# Mutating a nanobody against a cyanobacterial response regulator

The target is a Cyanophyceae response regulator with a CheY-like receiver domain and a winged-helix DNA-binding domain, though the sequence may cover only one domain.

Target sequence: MIMKVDMECSLGSDNQAVAPQPLVLVVDDNEDNLSLLAFLVEQLDCQIITAIDGKTALDLMENHQPALILLDMMLPDLDGLEVLSRIRQNPVNAKIPVIAVTAMARAQDRERILSAGCDEYVTKPYNVDEIEALMRRYLSQ

Starting nanobody: QLQLVESGGGLVQAGGSMRLSCAASRNIANYLLGWHRQAPGKQRELVAKIRGTSPKYADSVKGRFTISRDNTKNTVYLQMNSLKVEDTAVYYCAALDVSESKLYWGQGTQVTVSS

Here is the predicted structure of the unmutated complex.
Amino acid sequence: MIMKVDMECSLGSDNQAVAPQPLVLVVDDNEDNLSLLAFLVEQLDCQIITAIDGKTALDLMENHQPALILLDMMLPDLDGLEVLSRIRQNPVNAKIPVIAVTAMARAQDRERILSAGCDEYVTKPYNVDEIEALMRRYLSQ
Amino acid sequence: QLQLVESGGGLVQAGGSMRLSCAASRNIANYLLGWHRQAPGKQRELVAKIRGTSPKYADSVKGRFTISRDNTKNTVYLQMNSLKVEDTAVYYCAALDVSESKLYWGQGTQVTVSS
């Protein structure tokens, strides 16, 4: 089951004084990776939405504006670079920071991913402190 | 491989106190440890975490809840004081093995705060 955080506010709630938390979209087809990244996002007082494939990620972007996207480049349905290209083509979403989180570790893979418009590139397995620091940097600027 | 078992939950009146325990099946000294909770119809949220001796709390529980650990007993605790009805939830113990980037969860314990 995909864990989802909805940014829509309830109308008429007594507790509406709280400032909106930033929304993070995490895209990874592996449930263990999604659980780990969701755990880290929760540590940062962020809301999270998750997708297990590229089509779901793009559908979520139609109704949500994440402040940050963590994108696995190896997805079961679409090339992660194709997902990134579609995000960048929509002016509403084109400036959202994207961190590529991927097992693709060759130098030419890194060059392709960064040239396609990712802001950062992180290889699996990653140090959780490193990815947390990257998230804080892009969420707090 | 790591098993976490929560205990200490139950029914408590608003304003009361309760202590949760989480027993780990192996040494937890090098884990990031935490408590999360999930109220009915809501997403799971962080309550408290501790790495080494450095605790951190969600704003909603600061000053009321205290996380602590006893590495000799492989146990992490959550002391909950001044409980409110909105603290009603299933509470989960979590442990992150930072070196292997492996996250473990307990099965949860119900805490119900009645007015």

All structures and binding outcomes described here are computed, not measured.

## Step 1: R51F+S101T

The starting nanobody is our first working design. Its CDR2 residue Arg51 (numbered sequentially along the chain) becomes phenylalanine, and Ser101 in CDR3 becomes threonine. Their original contacts are unknown because the starting design cannot be placed reliably on the target.

Under R51F+S101T, predicted binding is worse. The variant's placement is also uncertain, and the lost charge cannot be separated from the added bulk as a cause.

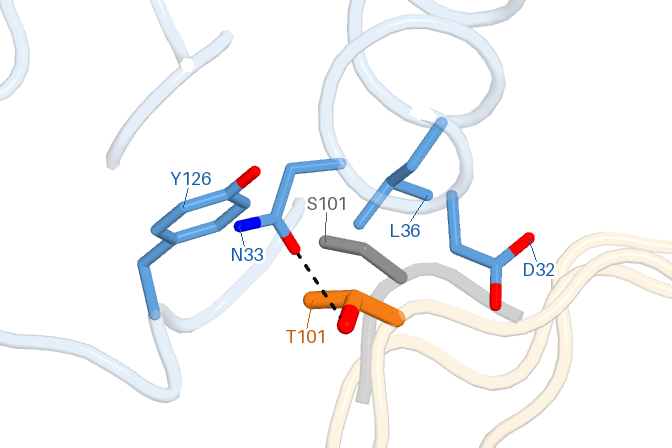
S101T near target Asp32, Asn33, Leu36 and Tyr126 (blue), with the old side chain gray, the new one orange and the old binder laid onto the new pose. These views use one predicted model apiece and draw its polar contacts as dashes; the description keeps to bonds found in a majority of the models.

## Step 2: R51N+S101M

Binder Arg51 now becomes a short, neutral asparagine, and Ser101 a long, flexible methionine. In this variant, the modelled hold on the target is weaker. No dependable pose emerges to show which mutation is responsible.

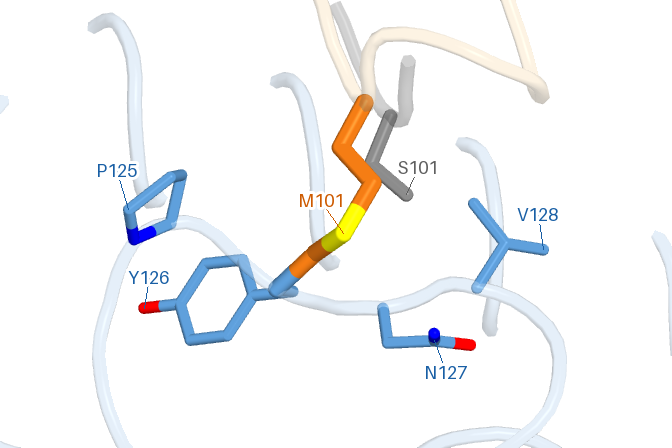
S101M near target Pro125, Tyr126, Asn127 and Val128, with the old binder overlaid.

## Step 3: L103T

Leu103 in CDR3, whose partners are unresolved, becomes the smaller, more polar threonine. Once L103T is made, the binder is expected to grip more loosely than the working design. The contacts remain unclear, but losing nonpolar surface is a plausible cost.

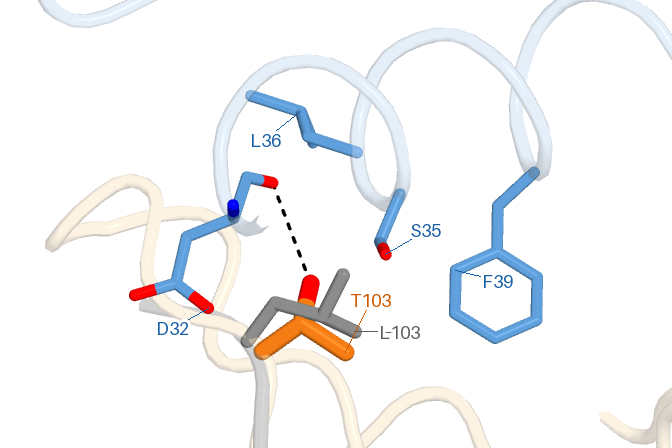
L103T near target Asp32, Ser35, Leu36 and Phe39, with the old binder overlaid.

## Step 4: L103H

The same leucine becomes histidine, which keeps much of the bulk in a flat, polar ring. For binding, L103H is predicted to leave the binder inferior to the working design. Without a settled pose, we can only infer that size alone does not replace leucine.

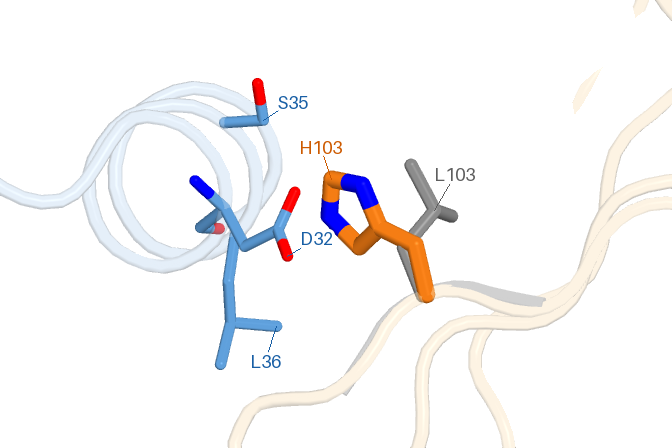
L103H near target Asp32, Ser35 and Leu36, with the old binder overlaid.

## Step 5: R51H+S101V

Binder Arg51 becomes a mostly uncharged histidine, and Ser101 a branched, nonpolar valine. This variant is computed to bind less strongly than the working design, and its position is uncertain. Every pair that removes Arg51 has lost ground, but each also enlarges residue 101.

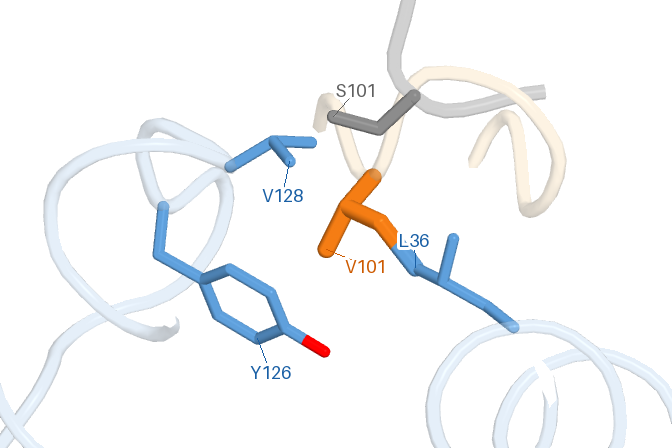
S101V near target Leu36, Tyr126 and Val128.

## Step 6: S101T

Here binder Ser101 alone becomes threonine, keeping its hydroxyl and adding a methyl group. Under S101T, modelled binding is worse. There are no trustworthy contacts to inspect, but position 101 may have little spare room. If so, the earlier pairs could have suffered regardless of what replaced Arg51.

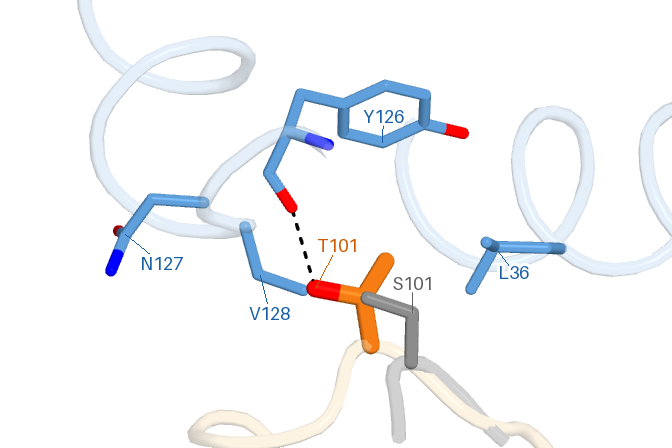
S101T near target Leu36, Tyr126, Asn127 and Val128.

## Step 7: L103N

Binder Leu103 becomes asparagine, which has a similar outline but ends in a polar amide. In the L103N variant, the predicted hold is weaker. The pose is again unresolved, though setbacks with threonine, histidine and asparagine together suggest that this position needs hydrophobic character.

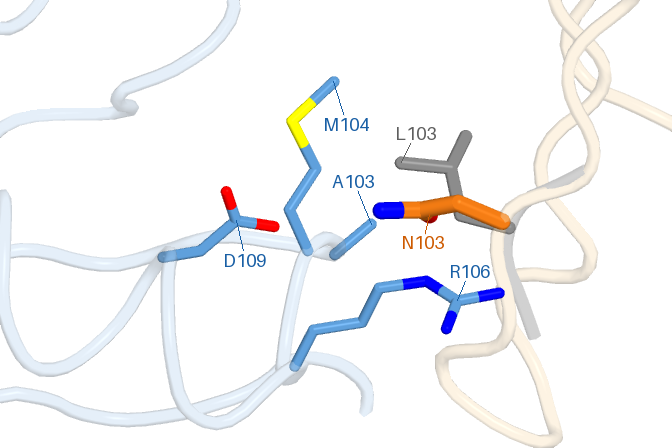
L103N near target Ala103, Met104, Arg106 and Asp109, with the old binder overlaid.

## Step 8: K49Y+L103V

Lys49 in CDR2 becomes tyrosine, while binder Leu103 shortens to valine. With both mutations made, the binder is expected to grip more loosely than the working design. Either the missing positive charge or valine's shorter reach could matter, and no reliable pose helps decide.

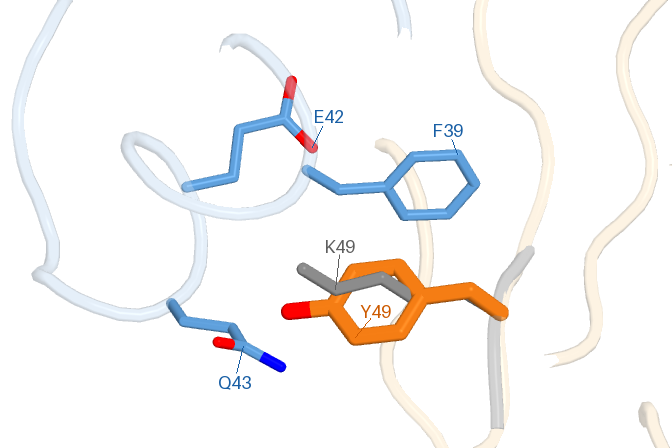
K49Y near target Phe39, Glu42 and Gln43, with the old binder overlaid.

## Step 9: V98W

Val98 in CDR3, also without known partners, becomes tryptophan. As a binder, the V98W variant is predicted to be inferior to the working design. The large double ring may be hard to accommodate, although the placement is too uncertain to show this.

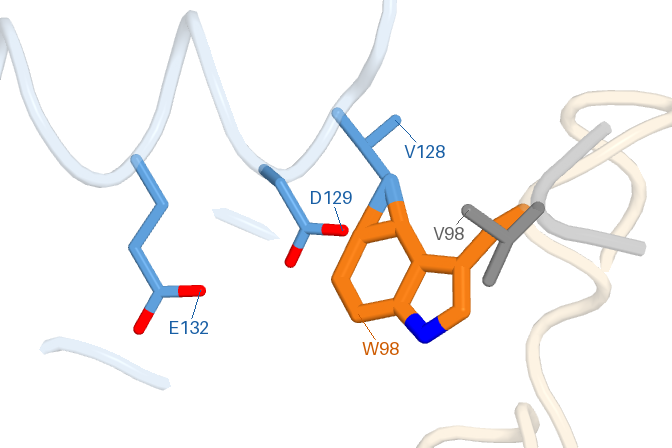
V98W near target Val128, Asp129 and Glu132.

## Step 10: L96Q

Leu96 in CDR3 becomes glutamine, exchanging a hydrocarbon tip for an amide. The variant is computed to bind less strongly than the working design. Its contacts are unresolved, but burying an amide without hydrogen-bond partners would be costly.

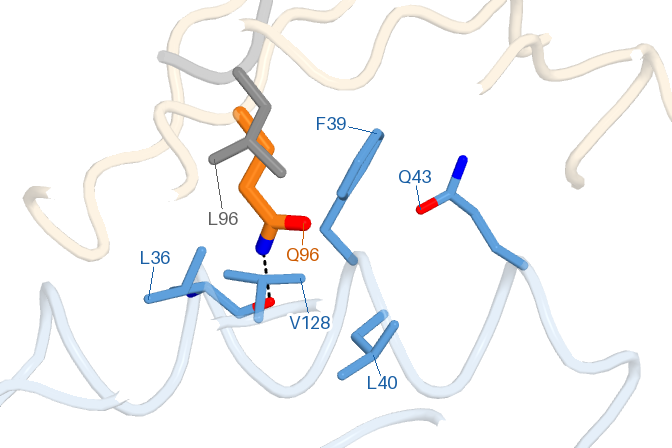
L96Q near target Leu36, Phe39, Leu40, Gln43 and Val128.

## Step 11: L96Y

Binder Leu96 next becomes the larger, aromatic tyrosine. Under L96Y, predicted binding is worse, again without a clear pose. Leucine's shape may matter as well as its nonpolar surface. The starting nanobody remains the working design.

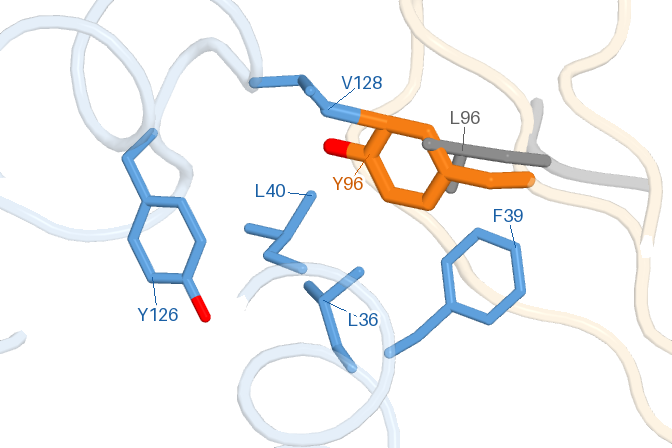
L96Y near target Leu36, Phe39, Leu40, Tyr126 and Val128.

## Step 12: K56L

Lys56 in CDR2, whose contacts are unknown, becomes an uncharged leucine. In the K56L variant, the modelled hold on the target is stronger, and it becomes the working design.

The pose is now clear enough to read, with binder Leu56 resting against target Gln43. Leucine may offer the glutamine a firmer packing surface than a mobile, charged lysine does.

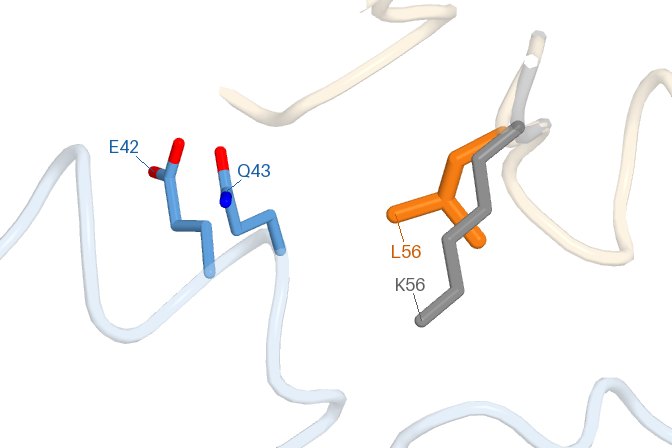
K56L near target Glu42 and Gln43, with the old binder overlaid.

## Step 13: S99E+S101A

Two CDR3 serines change together. Ser99, which has no consistent target contact, becomes glutamate. Ser101, which lies against target Tyr126 and hydrogen-bonds to its backbone, becomes alanine.

Once S99E+S101A is made, the binder is predicted to grip more tightly than the working design, so both mutations carry forward.

Binder Glu99 only grazes target Tyr126 and Asn127, while Ala101 stays against Tyr126 without the hydrogen bond. Elsewhere, binder Lys49 gains packing with target Gln43, and binder Leu103 with target Ser35. A smaller residue at 101 may let the interface settle, consistent with the setbacks for larger ones, but neither mutation is tested alone.

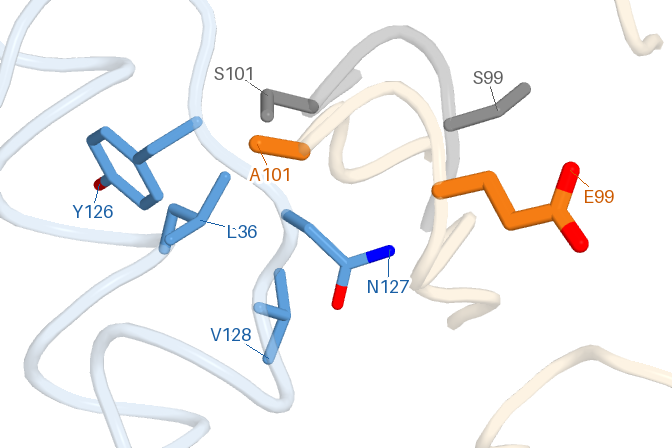
S101A and S99E near target Leu36, Tyr126, Asn127 and Val128.

## Step 14: P55L

Pro55 in CDR2 makes no lasting contact with the target and becomes leucine. For binding, P55L is predicted to make the binder superior to the working design, and it is kept.

Leu55 has no regular target partner either, so contacts do not explain the gain. Removing proline's backbone constraint might help the neighboring residues adjust.

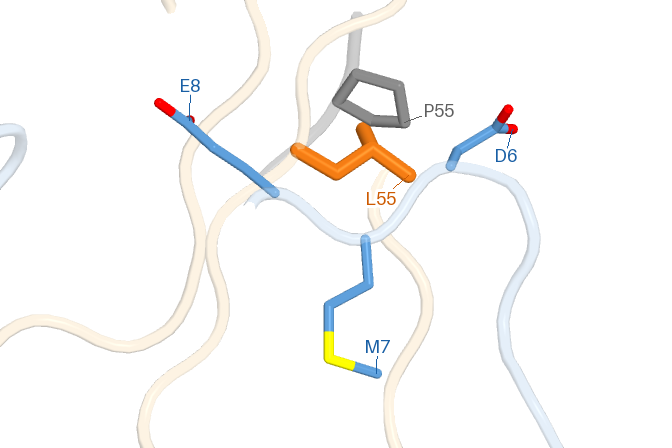
P55L with target Asp6, Met7 and Glu8.

## Step 15: L96F

Binder Leu96, which now nestles among target Leu36, Phe39 and Val128, becomes phenylalanine. This variant is computed to bind far less strongly than the working design, so leucine stays.

The binder can no longer be placed reliably. Since phenylalanine is also hydrophobic, its rigid ring is the likely problem. Together with glutamine and tyrosine, it suggests a site that selects for both shape and nonpolar character.

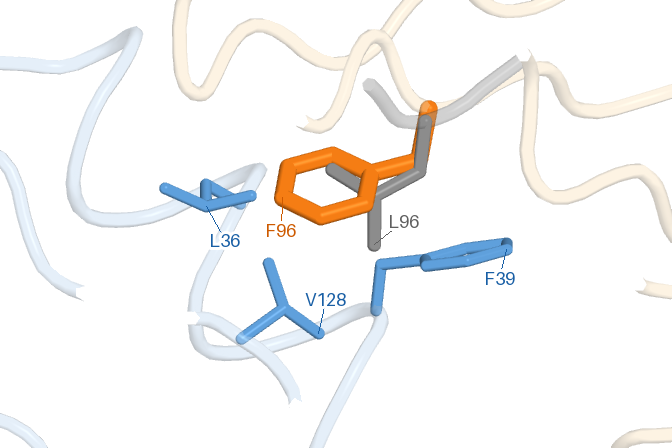
L96F near target Leu36, Phe39 and Val128.

## Step 16: D97Y

Asp97 in CDR3, which just brushes target Val128, becomes tyrosine. Under D97Y, predicted binding is essentially unaffected, and the working design keeps aspartate.

Tyr97 makes the same glancing contact. Binder Glu100 gains packing with target Pro125, while binder Ala101 adds contact with target Leu36 and a backbone-to-backbone hydrogen bond with Tyr126. Extra contacts do not necessarily improve a design, and position 97 itself appears peripheral.

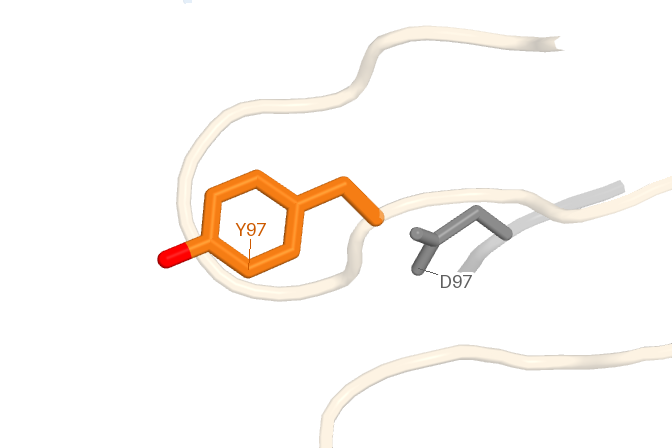
D97Y, with no target residue close enough to draw.

## Step 17: L56Q+A94M

Binder Leu56, which rests on target Gln43, becomes glutamine. Ala94 in CDR3, which touches target Phe39, becomes methionine. In the L56Q+A94M variant, the modelled hold is weaker, and neither mutation is kept.

Gln56 has no stable target contact. Met94 still meets Phe39, but the pose shifts: binder Leu32 leaves Phe39, and binder His36 loses its packing and hydrogen bond with target Glu42. Methionine may push the surfaces apart, glutamine may give up useful packing, or both.

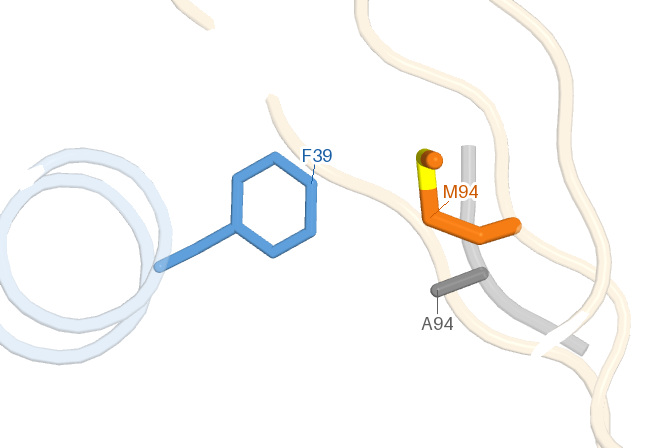
A94M beside target Phe39.

## The resulting design

The best design carries P55L+K56L+S99E+S101A. It is predicted to bind far better than the starting nanobody, with moderate confidence in the modelled interface.

Final sequence: QLQLVESGGGLVQAGGSMRLSCAASRNIANYLLGWHRQAPGKQRELVAKIRGTSLLYADSVKGRFTISRDNTKNTVYLQMNSLKVEDTAVYYCAALDVEEAKLYWGQGTQVTVSS

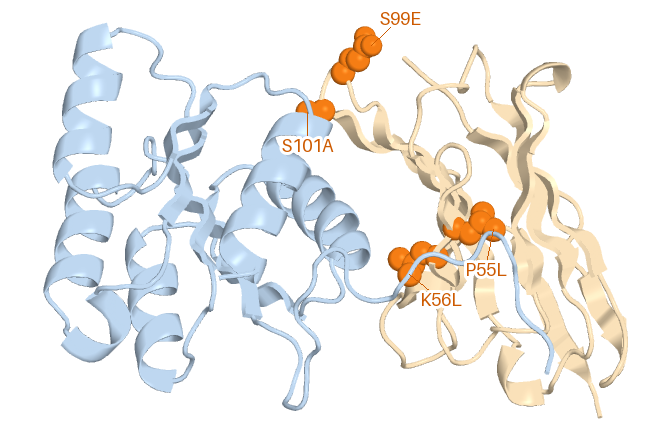
The whole final complex, with the target pale blue, the binder pale orange and side chains that differ from the start shown as orange spheres.

## What this target wants from a binder

The predictions favor close nonpolar packing on the helical surface formed by target Leu36, Phe39 and Val128. Binder Leu96 reaches all three, and Leu103 covers target Ser35, Leu36 and Phe39. Binder Leu32, Ala94 and framework Trp105 also gather around Phe39. Leucine is the preferred residue among those tried at both 96 and 103.

Polar contacts border this patch. Binder Lys49 forms a salt bridge with target Glu42 and hydrogen-bonds to Gln43 and the Phe39 backbone. Framework His36 also hydrogen-bonds to Glu42, and binder Arg51 pairs with target Asp129. This argues for positive charges at 49 and 51, though neither is mutated alone. Binder Val98 adds packing and a backbone hydrogen bond with target Val128.

The predictions also favor binder Leu56 against target Gln43, Leu55 for reasons the contacts leave open, and a small residue at 101 against target Tyr126, with alanine supported only alongside Glu99. They advise against aromatic or polar replacements at binder position 96, polar ones at 103, tryptophan at 98 and added bulk at 101.